Mutating a nanobody against a Pseudomonas carrier domain

The target was a carrier domain-containing protein from Pseudomonas.

Target sequence: MIKSLVAGISLGGRVVGGGSRLVEDLYIDSMNLVELVLEVNNAFGVELSEDEVGEWRTVQDIFDSLVRDV

Starting nanobody, numbered sequentially along the chain: QVQLVESGGGVVQPGRSLRLSCAASGFTDNTIQLGWYRQAPGKQRELVASINLRYGTINYADSVKGRFTISRDNSKNTMYLQMNSLKPEDTAVYYCATIEPNYEDPDFDEHWGQGTQVTVSS

Predicted complex (target, then binder):
């Protein structure tokens, strides 16, 4: 699912790990990021804050925003 | 590995109630979402109800709002779907499911139970 979300936005089409950097490795620009956030919000029925999304640097950060805090 | 076992399905008359249970094992702290889905013959599987664990958000399909209630018992790792005022169109196989991140692919992994049949007919 996240590979499908990333592949739909990224122009590179790379197979990547959770440590892949959104801008530097996946070339996600600001418009791509908006689309990604909308798709994540729709997929999980959530509304991620701009502050939390602003902290995203890697694919793992997206997962961390969705996983329960421990 | 996450394992899910549904129970509580059956044949009931319209207007009656059923309560489905989903016993889960192998959960990690990484579980994002728990949910109930259903698939009627010849139709695509659809979401019925879900709980997002971090945000506490509960979502229902429009067709079941006000009639179905999703809940969970943290102490037993069990999720429930209380189905009231059942209609023939609720006839389907009901599945419980979990969504977890897979940090290595990366992707979301879905884990599904075997399904339990619910049939609503006179």
């Amino acid at each position: 699912m996240i590979k499908s979300l990333v592949a739909g936005i990224s122009l590179g089409g790379r197979v990547v790990g959770g440590g892949s950097r959104l801008v530097e490795d996946l070339y996600i620009d600001s418009m791509n990021l908006v689309e990604l956030v909308l798709e994540v919000n729709n997929a999980f029925g959530v509304e991620l804050s701009e502050d939390e999304v602003g902290e995203w640097r890697t694919v793992q950060d997206i997962f961390d925003s969705l996983v329960r805090d421990v | 590995q996450v394992q899910l076992v549904e129970s509580g399905g059956g044949v009931v008359q319209p207007g009656r109630s059923l309560r489905l249970s989903c016993a889960a094992s192998g959960f990690t702290d990484n579980t994002i979402q728990l949910g109930w889905y259903r698939q009627a013959p010849g139709k695509q599987r659809e979401l019925v109800a879900s709980i997002n664990l971090r945000y506490g958000t509960i979502n229902y399909a429009d067709s079941v709002k006000g009639r179905f209630t999703i809940s969970r018992d943290n102490s037993k790792n069990t999720m429930y779907l209380q189905m009231n005022s059942l209609k023939p169109e609720d006839t389907a196989v009901y599945y419980c499911a979990t969504i977890e991140p897979n940090y290595e692919d990366p992707d979301f992994d879905e884990h599904w139970g075997q399904g339990t049949q619910v049939t609503v007919s006179s």

Every structure and every change in binding described here was computed by a model, not measured.

1. Predicted binding to the target after Gln33Asn and Tyr55Lys was about unchanged from the starting design, our first reference. In the binder's CDR2, Tyr55 had rested against target Val46 and Leu48 and hydrogen-bonded to the Ser65 backbone; lysine bonded to the backbone of target Asp69 instead. In CDR1, Gln33 had only grazed target Ala43 and Phe44, whereas asparagine hydrogen-bonded to the Phe44 backbone. The pose shifted, bringing new nonpolar contacts but costing others, along with a salt bridge from binder Arg54 to target Glu52. Gains and losses may have cancelled, and the pair was set aside.

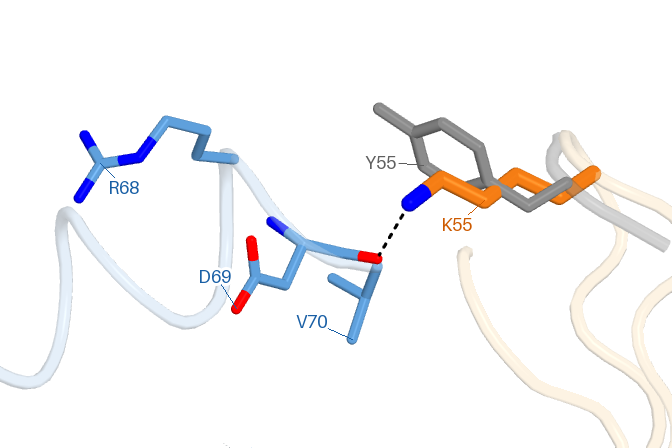
Tyr55Lys near target Arg68, Asp69 and Val70, with the old binder laid onto the new pose, the old side chain gray, the new one orange and target residues blue. In every panel, a dashed line is a polar contact in that particular model; some don't hold up in repeat predictions, and the text doesn't count them.

2. The binder with Tyr55Lys and Glu110Gln was predicted to outbind the reference. Lys55 gave up the tyrosine's contacts for a hydrogen bond to the backbone of target Arg68. In CDR3, Glu110 had made no lasting contact, while the neutral glutamine lay against target Met1. The pose moved again: binder Ile32 left target Phe44 and Leu66 for Val70, and binder Gln33 met Val70 and bonded to the Phe44 backbone. Removing a charge beside a methionine side chain may have helped, but neither mutation was tested alone. Both were carried forward.

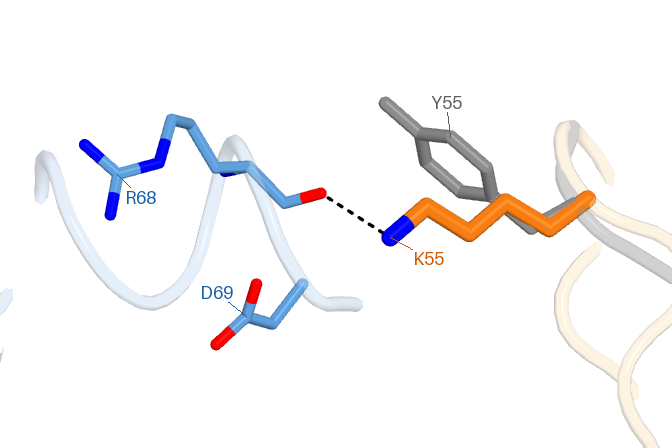
Tyr55Lys beside target Arg68 and Asp69, with the old binder laid onto the new pose.

3. The Ile58Thr variant showed essentially unchanged binding in the model. This CDR2 position had no stable contact with the target, either as hydrophobic isoleucine or as the smaller, polar threonine, which probably explains the indifference. A hydrogen bond from binder Tyr37 to the backbone of target Ala43 disappeared at no evident cost. Ile58 stayed.

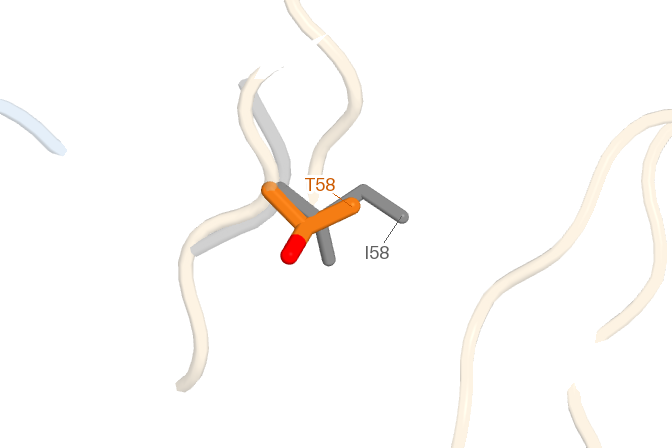
Ile58Thr, with no target residue near enough to be drawn.

4. After Gln33Met, computed binding to the target remained about level. The CDR1 glutamine had hydrogen-bonded to the backbone of target Phe44 and leaned on Val70. Methionine, which lacks the amide, only brushed target Ala43 and Phe44. Binder Lys55 meanwhile gained contact with target Asp69, perhaps offsetting the loss. The reference kept Gln33.

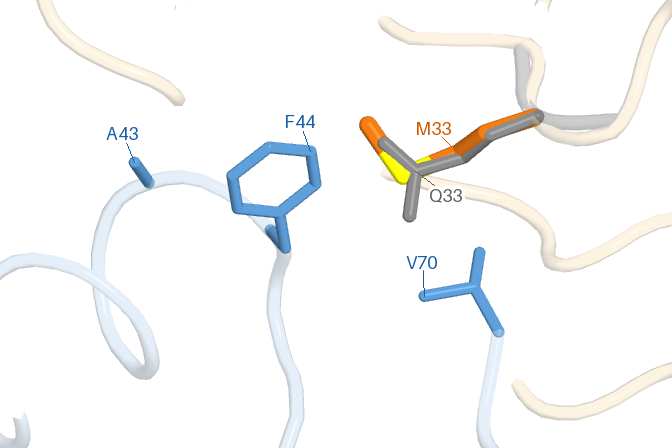
Gln33Met with target Ala43, Phe44 and Val70.

5. The binder with Asp107Phe was predicted to underperform the reference by a wide margin. This CDR3 aspartate had nestled against target Met1, Ile2 and Lys3, hydrogen-bonding to their backbone. A small carboxylate suits the exposed backbone amides at the start of a helix, whereas a bulky phenyl ring cannot replace those bonds. That is the likely reason, although the model could not place the variant reliably, so its contacts were unknown. Asp107 was retained.

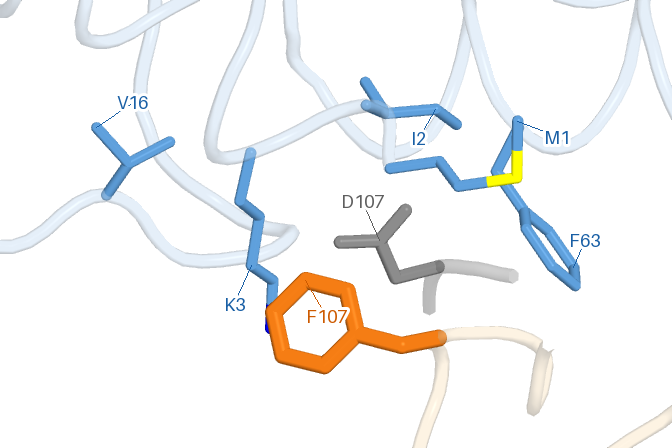
Asp107Phe, with the variant laid onto the earlier design's pose, beside target Met1, Ile2, Lys3, Val16 and Phe63.

6. The Arg54Lys variant showed much the same predicted binding as the reference. In the pose adopted since the second variant, this CDR2 arginine only skimmed target Val67. Lysine kept the positive charge and added a hydrogen bond to the Val67 backbone. Such a bond may be worth little where water can compete for it, and the mutation was not kept.

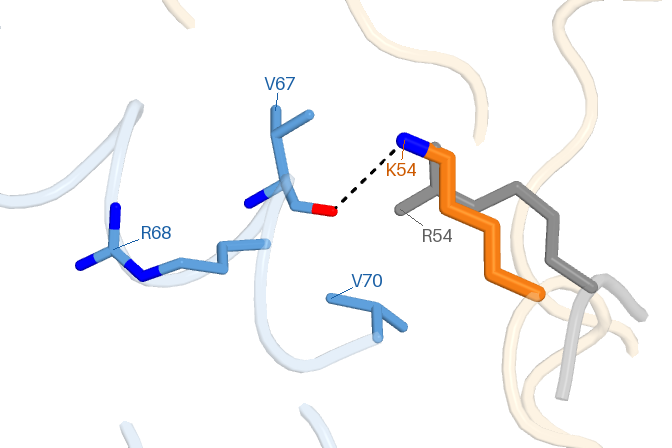
Arg54Lys near target Val67, Arg68 and Val70.

7. Modelled binding after Arg54Trp was also about unchanged. Tryptophan made the same glancing contact with target Val67 as arginine had, so its large ring found no new surface to cover. With arginine, lysine and tryptophan faring alike, neither charge nor shape seemed to matter much at binder position 54 in this pose. Arg54 remained.

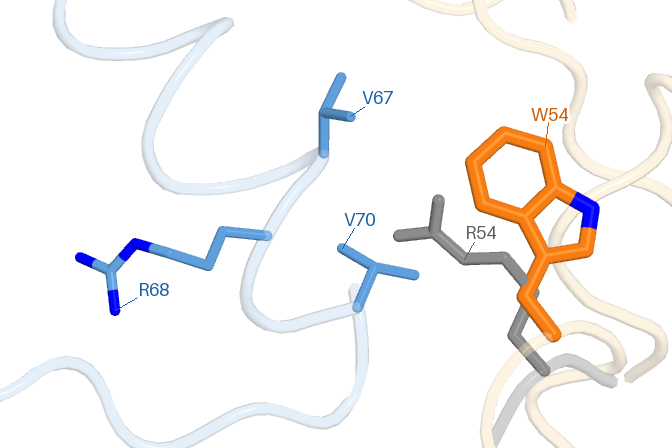
Arg54Trp near target Val67, Arg68 and Val70.

8. The binder with Pro101Ala and Pro106Gly outbound the reference in the prediction. Both CDR3 prolines had touched target Phe63, and Pro106 had also sat against target Gly18 and Gln60. Ala101 made no persistent contact, and Gly106 only grazed target Ile2, Gln60 and Phe63. Nearby, binder Asp105 exchanged its salt bridge with target Lys3 for a backbone hydrogen bond. Binder Lys55 reached target Asp69, while binder Gln33 left Val70. These contacts do not readily explain a gain. Removing rigid prolines may have let the loop settle more comfortably, but the two effects were not separated. Both mutations entered the reference.

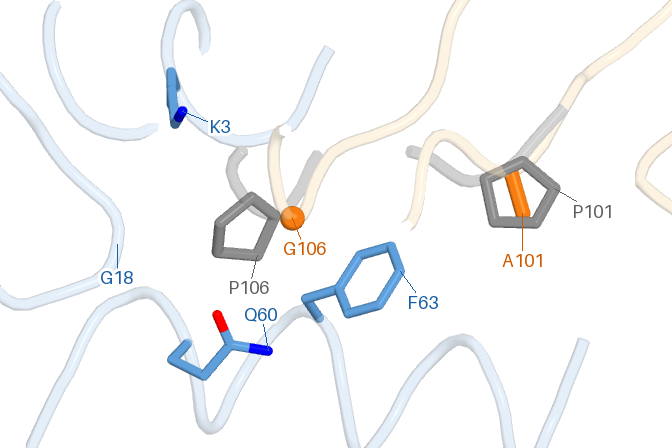
Pro106Gly and Pro101Ala with target Lys3, Gly18, Gln60 and Phe63.

9. The variant with Tyr103His and Phe108Trp showed far poorer predicted binding. In CDR3, Tyr103 had covered target Phe63 and Val67. Phe108 had sat among target Met1, Ile2, Phe44, Phe63, Leu66 and Val67, its backbone hydrogen-bonded to that of Met1. No trustworthy pose emerged for the variant. Tryptophan may have been too large for that hydrophobic site, histidine too polar for the adjoining surface, or both. Neither was kept.

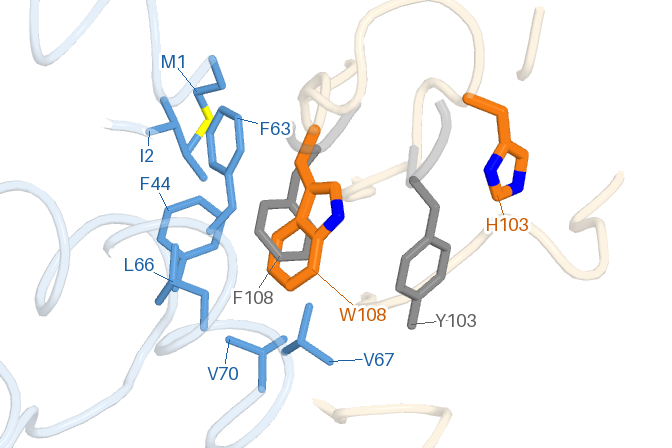
Phe108Trp and Tyr103His with target Met1, Ile2, Phe44, Phe63, Leu66, Val67 and Val70.

10. Predicted binding to the target after Asn52Leu improved. The CDR2 asparagine had touched target Val70 and hydrogen-bonded to its backbone. Leucine gave up that bond but lay against both Val46 and Val70 of the target. Binder Arg54 and Lys55 also closed onto Val70, with Lys55 forming a backbone-to-backbone hydrogen bond. A nonpolar side chain plausibly suited these valines better than an amide of similar size did. Leu52 was carried forward.

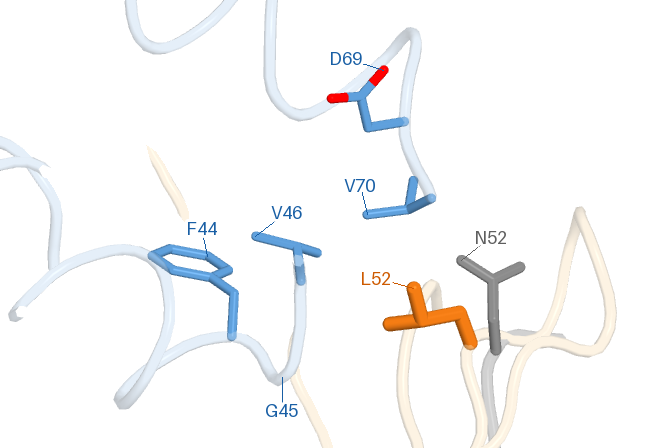
Asn52Leu with target Phe44, Gly45, Val46, Asp69 and Val70.

11. The binder with Asn102Val and Asp107Glu fell short of the reference in computed binding. CDR3 position 102 only brushed target Phe63, before and after. Glu107 preserved the aspartate's hydrogen bonds to the backbone of target Met1, Ile2 and Lys3. Elsewhere, however, backbone hydrogen bonds were lost between binder Asp105 and target Lys3, and between binder Lys55 and target Val70. Glutamate's extra methylene may have displaced the loop, though the valine could also have been responsible. Both mutations were dropped.

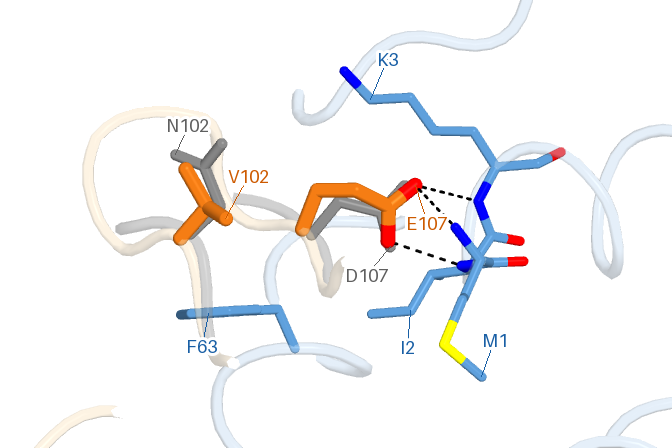
Asp107Glu and Asn102Val with target Met1, Ile2, Lys3 and Phe63.

12. The Phe108Leu variant showed poorer binding in the model. Leucine kept the backbone hydrogen bond with target Met1 and still touched Met1, Ile2, Phe44 and Phe63, but it no longer reached Leu66 or Val67. Binder Ile99 and Asp107 also lost their packing against Met1. Being hydrophobic was apparently not enough, as the smaller side chain seemed to leave the site underfilled. Phe108 stayed.

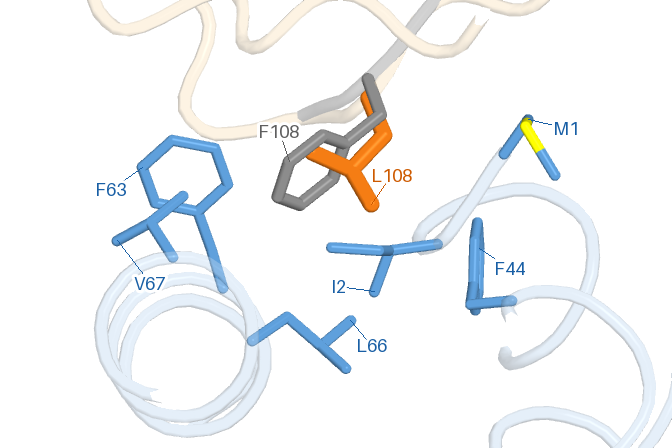
Phe108Leu among target Met1, Ile2, Phe44, Phe63, Leu66 and Val67.

13. After Ile32Val, binding to the target was predicted to improve. This CDR1 residue lay against target Val70 both before and after losing a carbon, and the only other change was the loss of the backbone hydrogen bond between binder Lys55 and Val70. The contacts therefore did not explain the gain, although a shorter branched side chain may have fitted more easily. Val32 joined the reference.

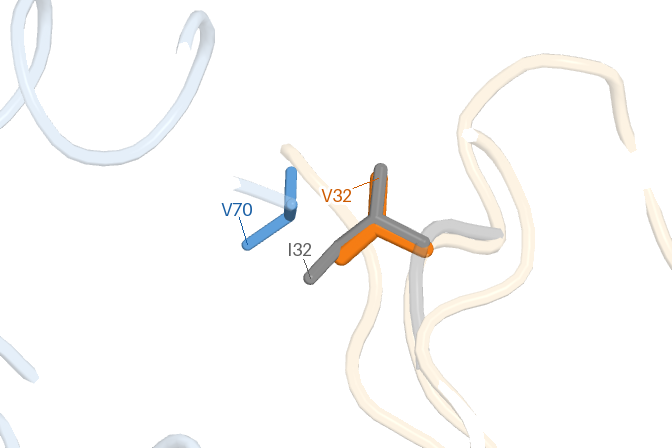
Ile32Val beside target Val70.

14. The binder with Phe108Met was predicted to underperform the reference. Methionine held most of the ring's contacts, including the one with target Leu66 that leucine had missed, but did not reach Val67. Binder Asp107 again lost its packing against target Met1. Binder Ala101 gained contact with target Phe63, and binder Lys55 recovered its bond to Val70, yet these did not compensate. Together with the leucine result, this suggested that the site favored the breadth of a flat phenyl ring. Phe108 was retained.

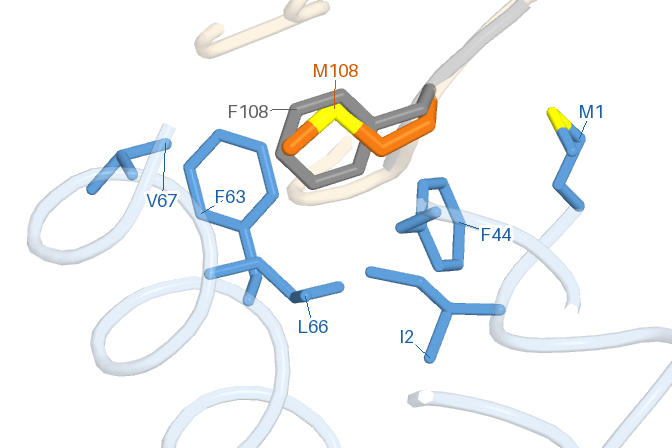
Phe108Met among target Met1, Ile2, Phe44, Phe63, Leu66 and Val67.

15. The Ile99Met variant showed weaker predicted binding. At the base of CDR3, both side chains touched target Met1 and Phe44, and the only contact lost was between binder Lys55 and target Val70. The local contacts thus offered little explanation. Branched isoleucine may have held its shape against this surface better than flexible methionine could. Ile99 remained.

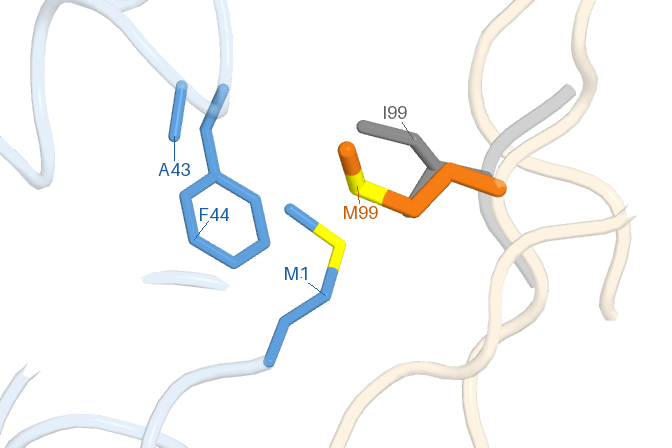
Ile99Met with target Met1, Ala43 and Phe44.

16. Computed binding after Gln110Met was about unchanged. Glutamine and methionine are both uncharged and similar in length, and each rested against target Met1 from this CDR3 position. Making the side chain more hydrophobic apparently added nothing, so Gln110 stayed.

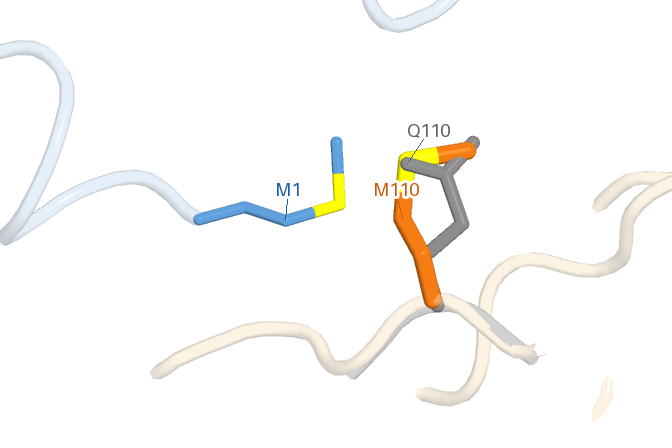
Gln110Met beside target Met1.

The best design overall was variant 13, which carried Ile32Val, Asn52Leu, Tyr55Lys, Pro101Ala, Pro106Gly and Glu110Gln. It was predicted to bind far better than the starting nanobody, with moderate confidence in its modelled interface.

Final sequence: QVQLVESGGGVVQPGRSLRLSCAASGFTDNTVQLGWYRQAPGKQRELVASILLRKGTINYADSVKGRFTISRDNSKNTMYLQMNSLKPEDTAVYYCATIEANYEDGDFDQHWGQGTQVTVSS

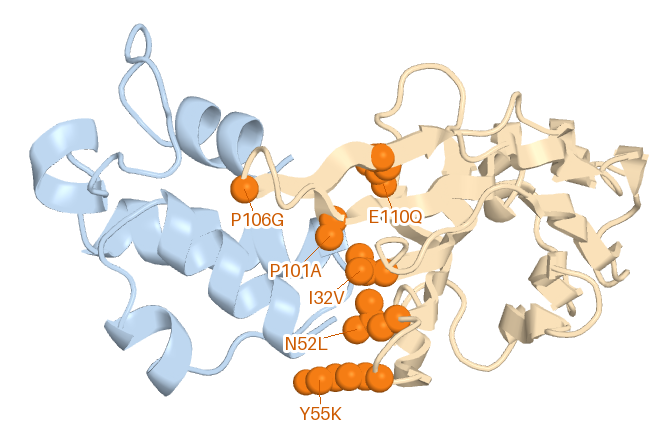
The whole final complex, with the target pale blue, the binder pale orange and the side chains that differ from the start shown as orange spheres.

So what did this target want from a binder? Above all, the predictions favored two neighbors in CDR3. Phe108 filled the hydrophobic site formed by target Met1, Ile2, Phe44, Phe63, Leu66 and Val67, and Asp107 offered a short carboxylate to the backbone of target Met1 through Lys3. Around them, the binder's branched Ile99 covered target Met1 and Phe44, and its aromatic Tyr103 covered target Phe63 and Val67.

At a second patch, around target Val46 and Val70, the predictions favored compact nonpolar side chains, leucine at binder position 52 and valine at 32. They also favored binder Lys55 with an uncharged residue at 110, and alanine and glycine in place of the prolines at 101 and 106, although each of those gains was seen only for a pair. Binder positions 33, 54 and 58 tolerated the substitutions tried without benefiting from them.

What the predictions argued against in the binder was a phenyl ring at 107, leucine or methionine at 108, and methionine at 99. They likewise disfavored His103 with Trp108 and Val102 with Glu107, so even conservative exchanges around the core of this interface were expected to cost binding.